Editing a minibinder against a KTSC domain protein

The starting design was a 79-residue minibinder that laid its second and third helices against a KTSC domain-containing protein from Rhodanobacteraceae, covering a helical surface and nearby loops. All structures and effects on binding described here were computed, not measured.

Target sequence: MKPYRNRSGKSGVASYEAGKGYIRVRFVNDGLYEYTDATPGRLHVKNMQALAEAGIGLSTYISRFVRDRYARKLD

Starting binder: SVAAKVKRLQKKQAKEMKKLLKELKEKKPDFDEEEERKIKKFGDKKMKLLAKASSEEDIEIVAGAFPAFFEDMRARLAQ

Modelled complex:
């Protein structure tokens, strides 16, 4: 898990782990969720990975476009 | 057409990205060259993925990263 660089000053994501076809996101005050090419979909996963690497917009993107469409909760 | 929409969106997003990067450099003393490089890399990745979009649905999904990204950049500028 990598610390999410919250460059915007907003904090809804604490850390992430990205790999081929998936991203796992640990939320502040919530759990660990996995997103995959199957759910919510490959293009969403690619967007989330790019936002996570940049350290800007990941929490906003999830709340607006992905919502509760995770593949599984890991905790 | 799909290609025409992609090109129009790429221009729009590139213009906004350039504007916000300039403002961050001017207004945020903790904004450094590594952050700028990561933001530019984000933009390049999204422009490449947008160029590969073959449907309006795919364009909307790929381009959706930009509003979220820009909203957070503007929030940082407002601090």
């Amino acid at each position: 898990m990598k610390p999410y660089r919250n460059r915007s000053g907003k904090s809804g994501v604490a850390s992430y782990e990205a790999g081929k076809g998936y991203i796992r996101v640990r939320f502040v005050n919530d759990g660990l969720y996995e997103y995959t090419d199957a759910t919510p979909g490959r293009l969403h996963v690619k967007n989330m990975q790019a936002l996570a690497e940049a350290g800007i917009g990941l929490s906003t993107y999830i709340s607006r476009f992905v919502r509760d469409r995770y593949a599984r909760k890991l905790d | 057409s799909v290609a025409a929409k992609v090109k129009r969106l790429q221009k729009k997003q590139a213009k906004e990205m350039k504007k916000l990067l300039k403002e961050l450099k001017e207004k945020k003393p903790d904004f450094d060259e590594e952050e700028e490089r990561k933001i530019k890399k984000f933009g390049d990745k999204k422009m490449k993925l947008l160029a590969k979009a073959s449907s309006e649905e795919d364009i909307e999904i790929v381009a959706g990263a930009f509003p979220a990204f820009f909203e957070d950049m503007r929030a940082r500028l407002a601090q």

On helix 2, the binder's F42 rested on target A50, L51 and A54, and its E35 formed a salt bridge with target R7. On helix 3, I61 met target L43 and H44, A68 lay against target T60 and Y61, and F69 covered target L51 and I56. Each variant was made from, and compared with, the best binder so far, called the reference.

The first edit, A68D, ranked far worse. Alanine's methyl group had fitted against target T60 and Y61, whereas with aspartate no reliable complex emerged. Burying a charge there was probably costly.

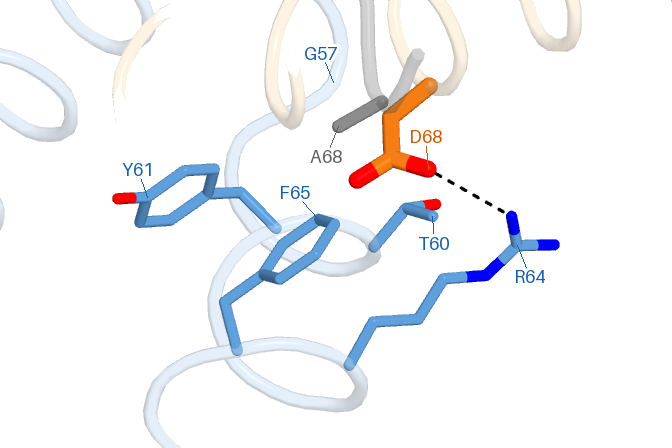
Binder edit A68D near target T60, Y61 and R64, with the old side chain gray, the new one orange and target residues blue. Each close-up shows one of several predicted models, with close polar atoms joined by dashes; the discussion ignores those that don't recur across predictions.

With A68Q, predicted affinity decreased sharply. Glutamine is neutral, yet this binder could not be placed with confidence either, suggesting that space beside target T60 and Y61 was tight regardless of charge.

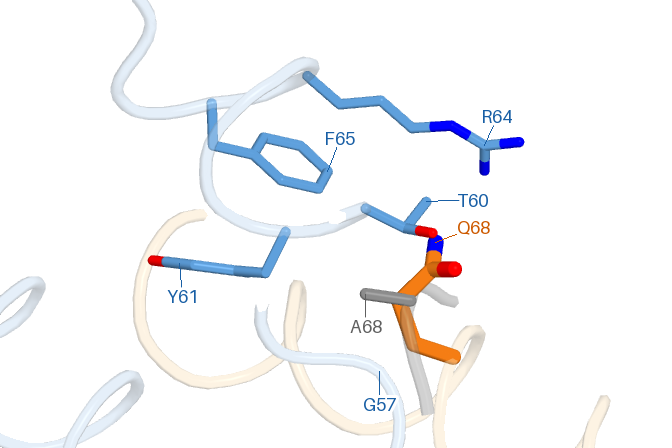
A68Q beside target T60, Y61 and F65.

Combining K38Y, A65V and A75L gave a much worse ranking. In the reference, K38 sat near target R7, A65 touched target N47, and A75 had no lasting contact. The variant's binding position was uncertain. A branched valine may have crowded the interface, but no edit was tested alone.

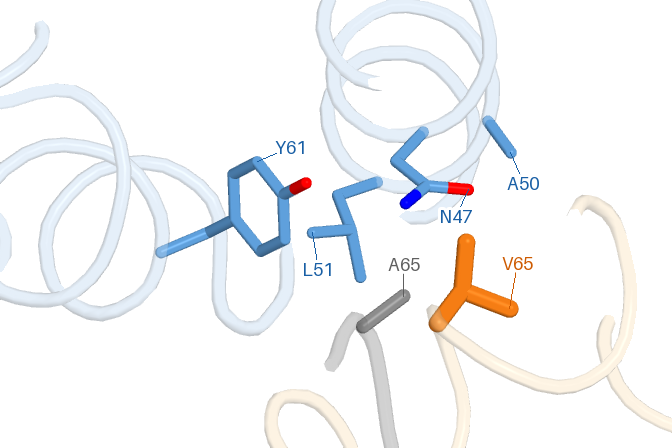
A65V among target N47, A50, L51 and Y61.

G64I, on helix 3, was expected to reduce affinity greatly. Glycine had only grazed target Y61 and F65, and isoleucine left no dependable bound structure. The gap beside those rings was probably too small for a bulky side chain.

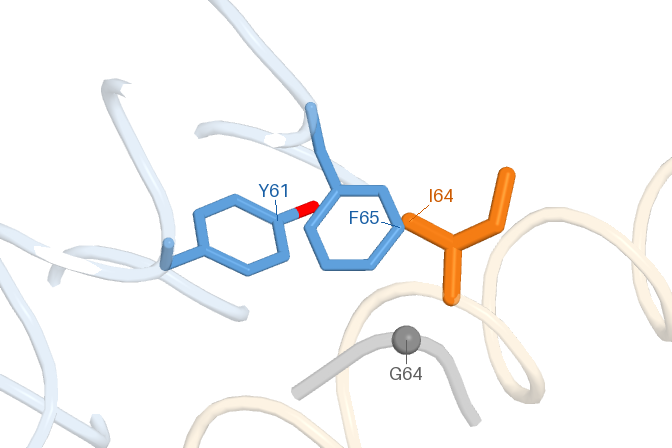
G64I near target Y61 and F65, with the variant overlaid on the reference's pose.

The pair F42Y and A75Y ranked far worse. Y42 kept phenylalanine's contacts with target A50, L51 and A54, and Y75 reached target S8 and K10. Among other shifts, I39 left target I56 and Q79 lost its hydrogen bond to the backbone of target S8. A hydroxyl on a nonpolar patch could have been unfavorable, though either tyrosine might have been responsible.

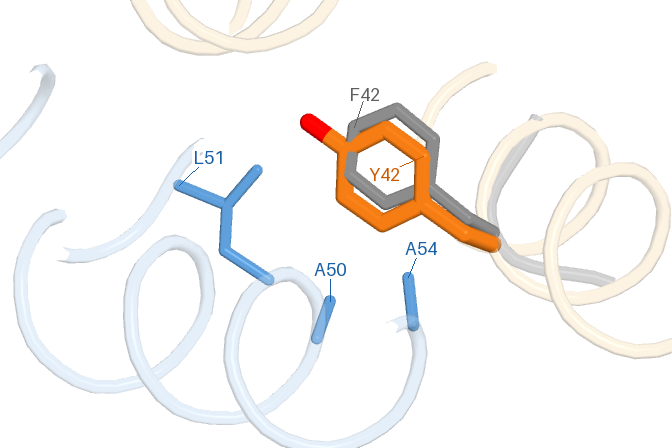
F42Y against target A50, L51 and A54.

Predicted affinity decreased with F69W and A75N. Tryptophan still covered target L51 and I56, while position 75 stayed without a steady partner. Binder I39 and L49 lost contact with target I56 and L43, respectively, so the larger ring may have nudged helix 2 away.

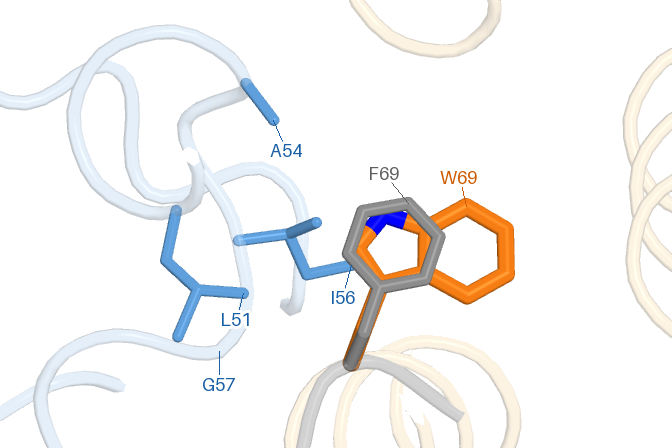
F69W beside target L51, A54 and I56.

A variant carrying F42V, I61M and A68G ranked much worse. It yielded no trustworthy pose to inspect. Valine offers less surface for the patch around target L51, methionine changes the shape facing target L43 and H44, and glycine removes a methyl group and tends to weaken helices. Any of these could have mattered.

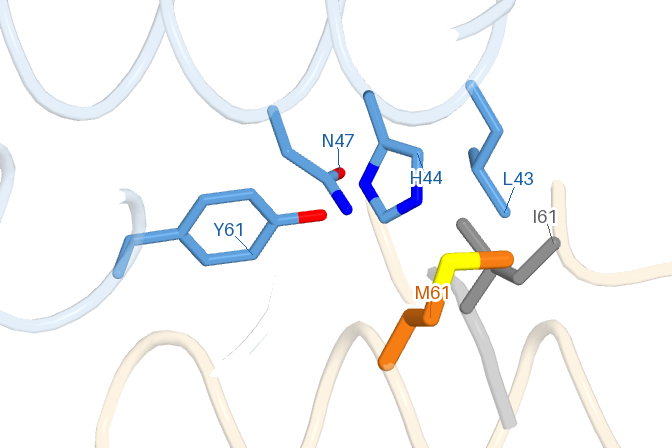
I61M with target L43, H44, N47 and Y61.

D72R with Q79K brought a large decrease in predicted affinity. On helix 3, D72 had hydrogen-bonded to target T60 and the backbone of target G57. Arginine exchanged those bonds for one to target S8. The terminal K79 made no stable contact, and E35 lost its bridge to target R7. Arginine's inability to replace a short hydrogen-bond acceptor was a plausible part of the cost.

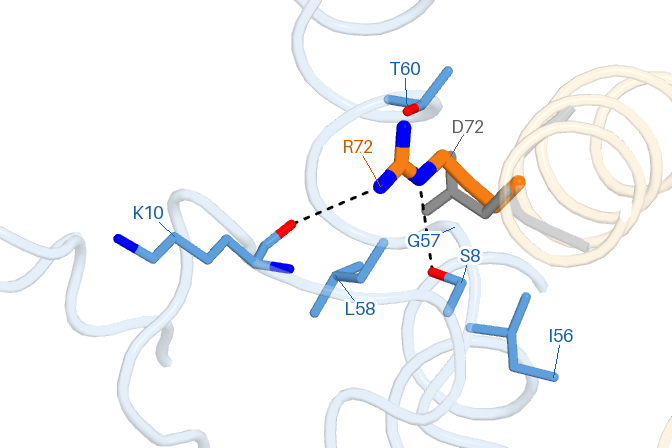
D72R near target S8, G57 and T60.

F42I and D72E together also ranked far worse. Both edits kept the general chemistry, but no convincing complex was predicted. The patch around target L51 may have needed a flat ring, or the bonds to target G57 and T60 may have needed aspartate's shorter reach. The starting design remained the reference.

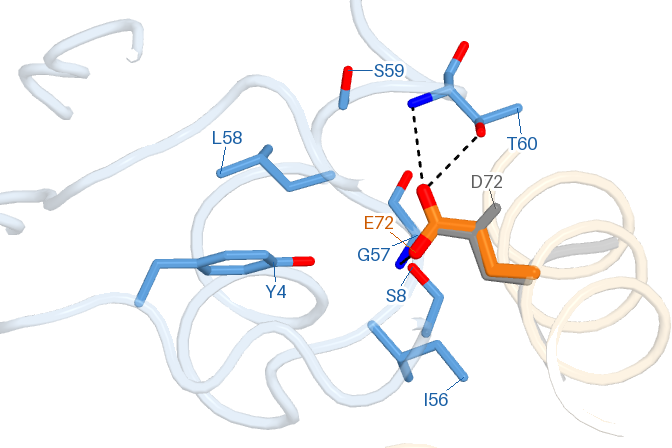
D72E alongside target S8, G57, S59 and T60.

E35D plus R76K was expected to enhance affinity, and this variant became the reference. Where glutamate had paired only with target R7, D35 bridged both R5 and R7 on that loop. K76 stayed against target S8 but lacked arginine's hydrogen bond to the backbone of target R7. The added charge pairing may have outweighed that loss, although the edits were not separated.

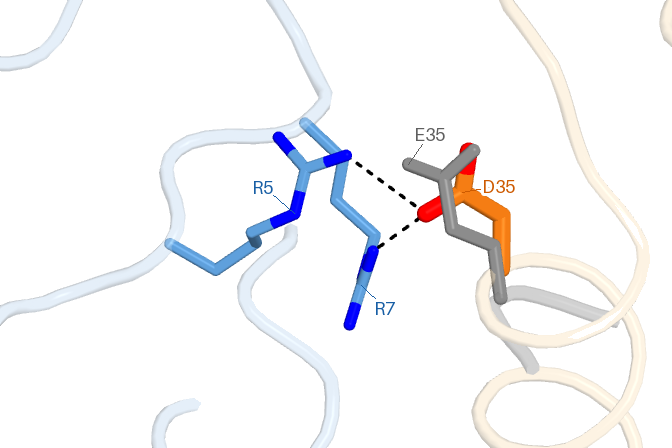
E35D facing target R5 and R7.

E71A left predicted affinity essentially unchanged and was not kept. It removed a salt bridge from helix 3 to target R64, which alanine hardly reached. That bridge apparently contributed little, as often happens when water competes for the charges.

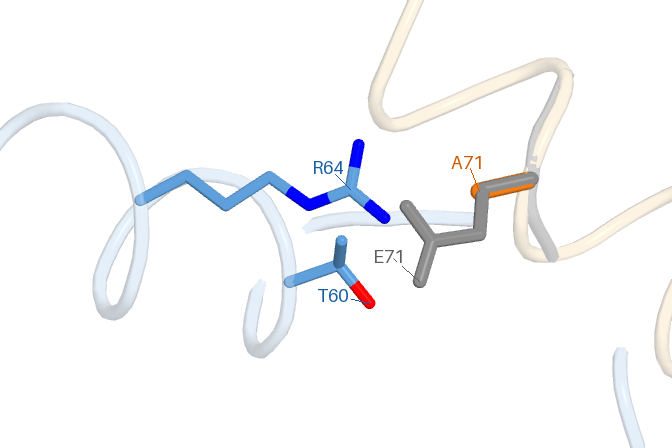
E71A next to target T60 and R64.

Predicted affinity increased with K38A, which was carried forward. The lysine on helix 2 had pressed against target R7, bringing positive charges together. Alanine only brushed target R7 and A54, and binder K45 gained a salt bridge to target E53. Relief of repulsion was the likely explanation.

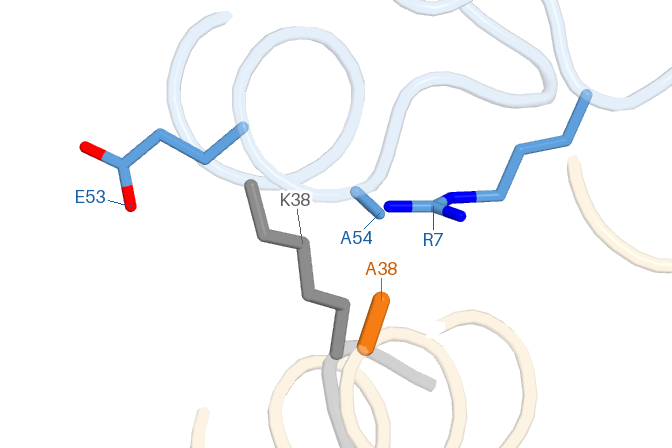
K38A with target R7, E53 and A54.

The combination of E34K, D35P and K76R ranked far worse. Proline gave up the salt bridges to target R5 and R7, while position 34 still skimmed target R7 and position 76 still touched target S8. Removing acids beside a basic loop probably hurt, and proline may also have disturbed helix 2.

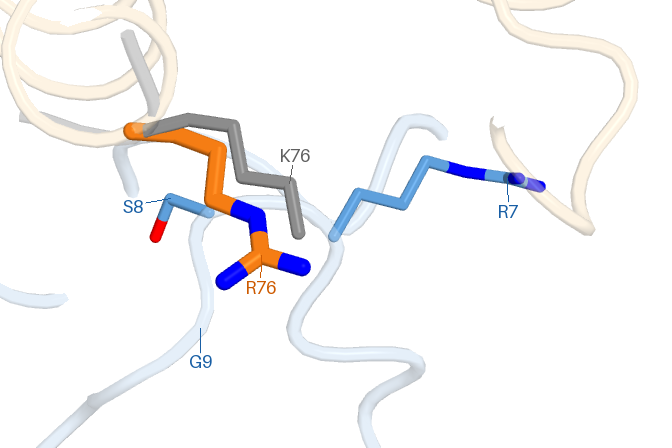
K76R beside target R7, S8 and G9.

Together, D58E, F69L and E71A ranked better, and all three entered the reference. E58 kept the contact with target L43, and L69 kept those with target L51 and I56. A71 gave up the bridge to target R64, while binder E34 gained one to target R7. Since E71A alone had been neutral, a better fit for leucine is plausible, but its effect was not isolated.

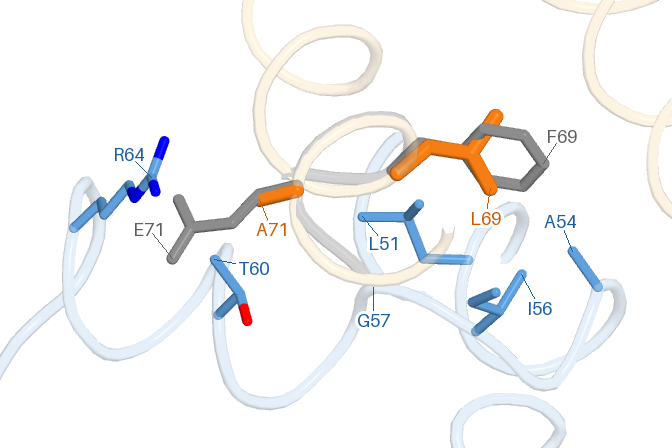
F69L and E71A near target L51, I56, T60 and R64.

E58D, G64S and A65S made no appreciable difference to the ranking, so the reference stood. D58 stayed on target L43, S64 settled against target F65, and S65 retained alanine's contacts with target N47 and L51. Serine seemed small enough for positions where variants with isoleucine or valine had fared badly.

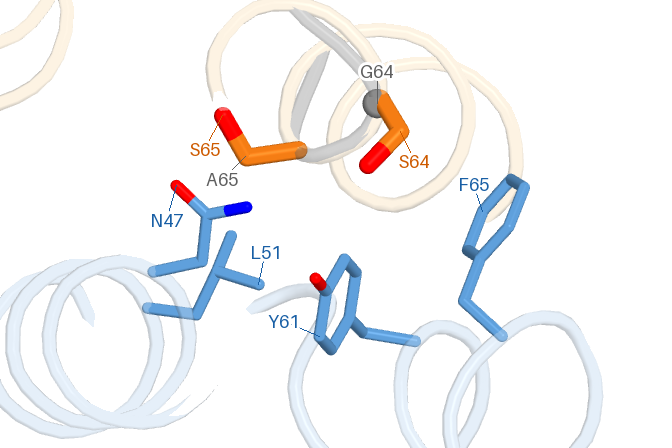
G64S and A65S among target N47, L51, Y61 and F65.

D35F, D72N and Q79V were jointly expected to reduce affinity. F35 lay against target R7 and I56 but could form no salt bridges. N72 held the hydrogen bond to target T60 while losing the one to the backbone of target G57, and V79 let go of target S8 and K10. The new nonpolar contact probably failed to repay these polar losses.

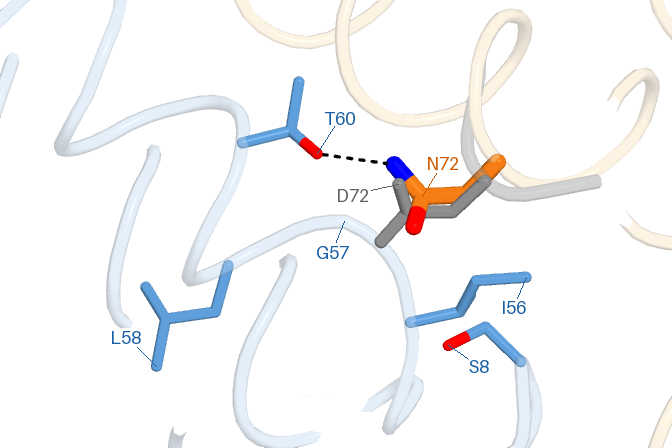
D72N with target I56, G57 and T60.

With D35L, A68M and K76R, predicted affinity decreased steeply. The bound arrangement was too uncertain to read contacts from. Leucine could not replace the charge facing target R5 and R7, and methionine likely crowded target T60 and Y61, though neither could be separated from the arginine restored near target S8.

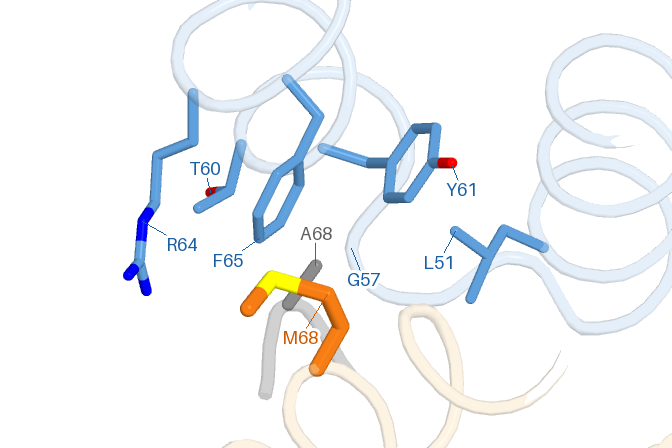
A68M beside target T60, Y61, R64 and F65.

The best design overall carried E35D, K38A, D58E, F69L, E71A and R76K. It ranked far better than the start and had a confidently predicted interface.

Final binder: SVAAKVKRLQKKQAKEMKKLLKELKEKKPDFDEEDERAIKKFGDKKMKLLAKASSEEEIEIVAGAFPALFADMRAKLAQ

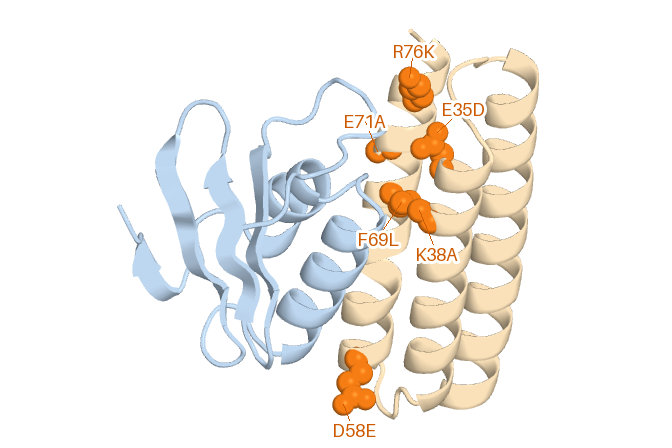
The final complex, with the target pale blue, the binder pale orange and side chains changed from the start shown as orange spheres.

The predictions favor a closely fitted, mostly nonpolar center: phenylalanine at binder position 42 over target A50, L51 and A54, leucine at 69 over target L51 and I56, and isoleucine at 61 beside target L43 and H44. They favor small residues along helix 3, with alanine at 68, glycine or serine at 64, and alanine or serine at 65. Around that center, they favor aspartate at 72 for target G57 and T60, aspartate at 35 for target R5 and R7, and a small neutral residue at 38. The salt bridge from 71 appeared dispensable. They argue most directly against bulk at 64 or 68 and positive charge at 38. Combined edits also suggest caution in enlarging 65 or 69, replacing F42 or D72, or removing the acid at 35.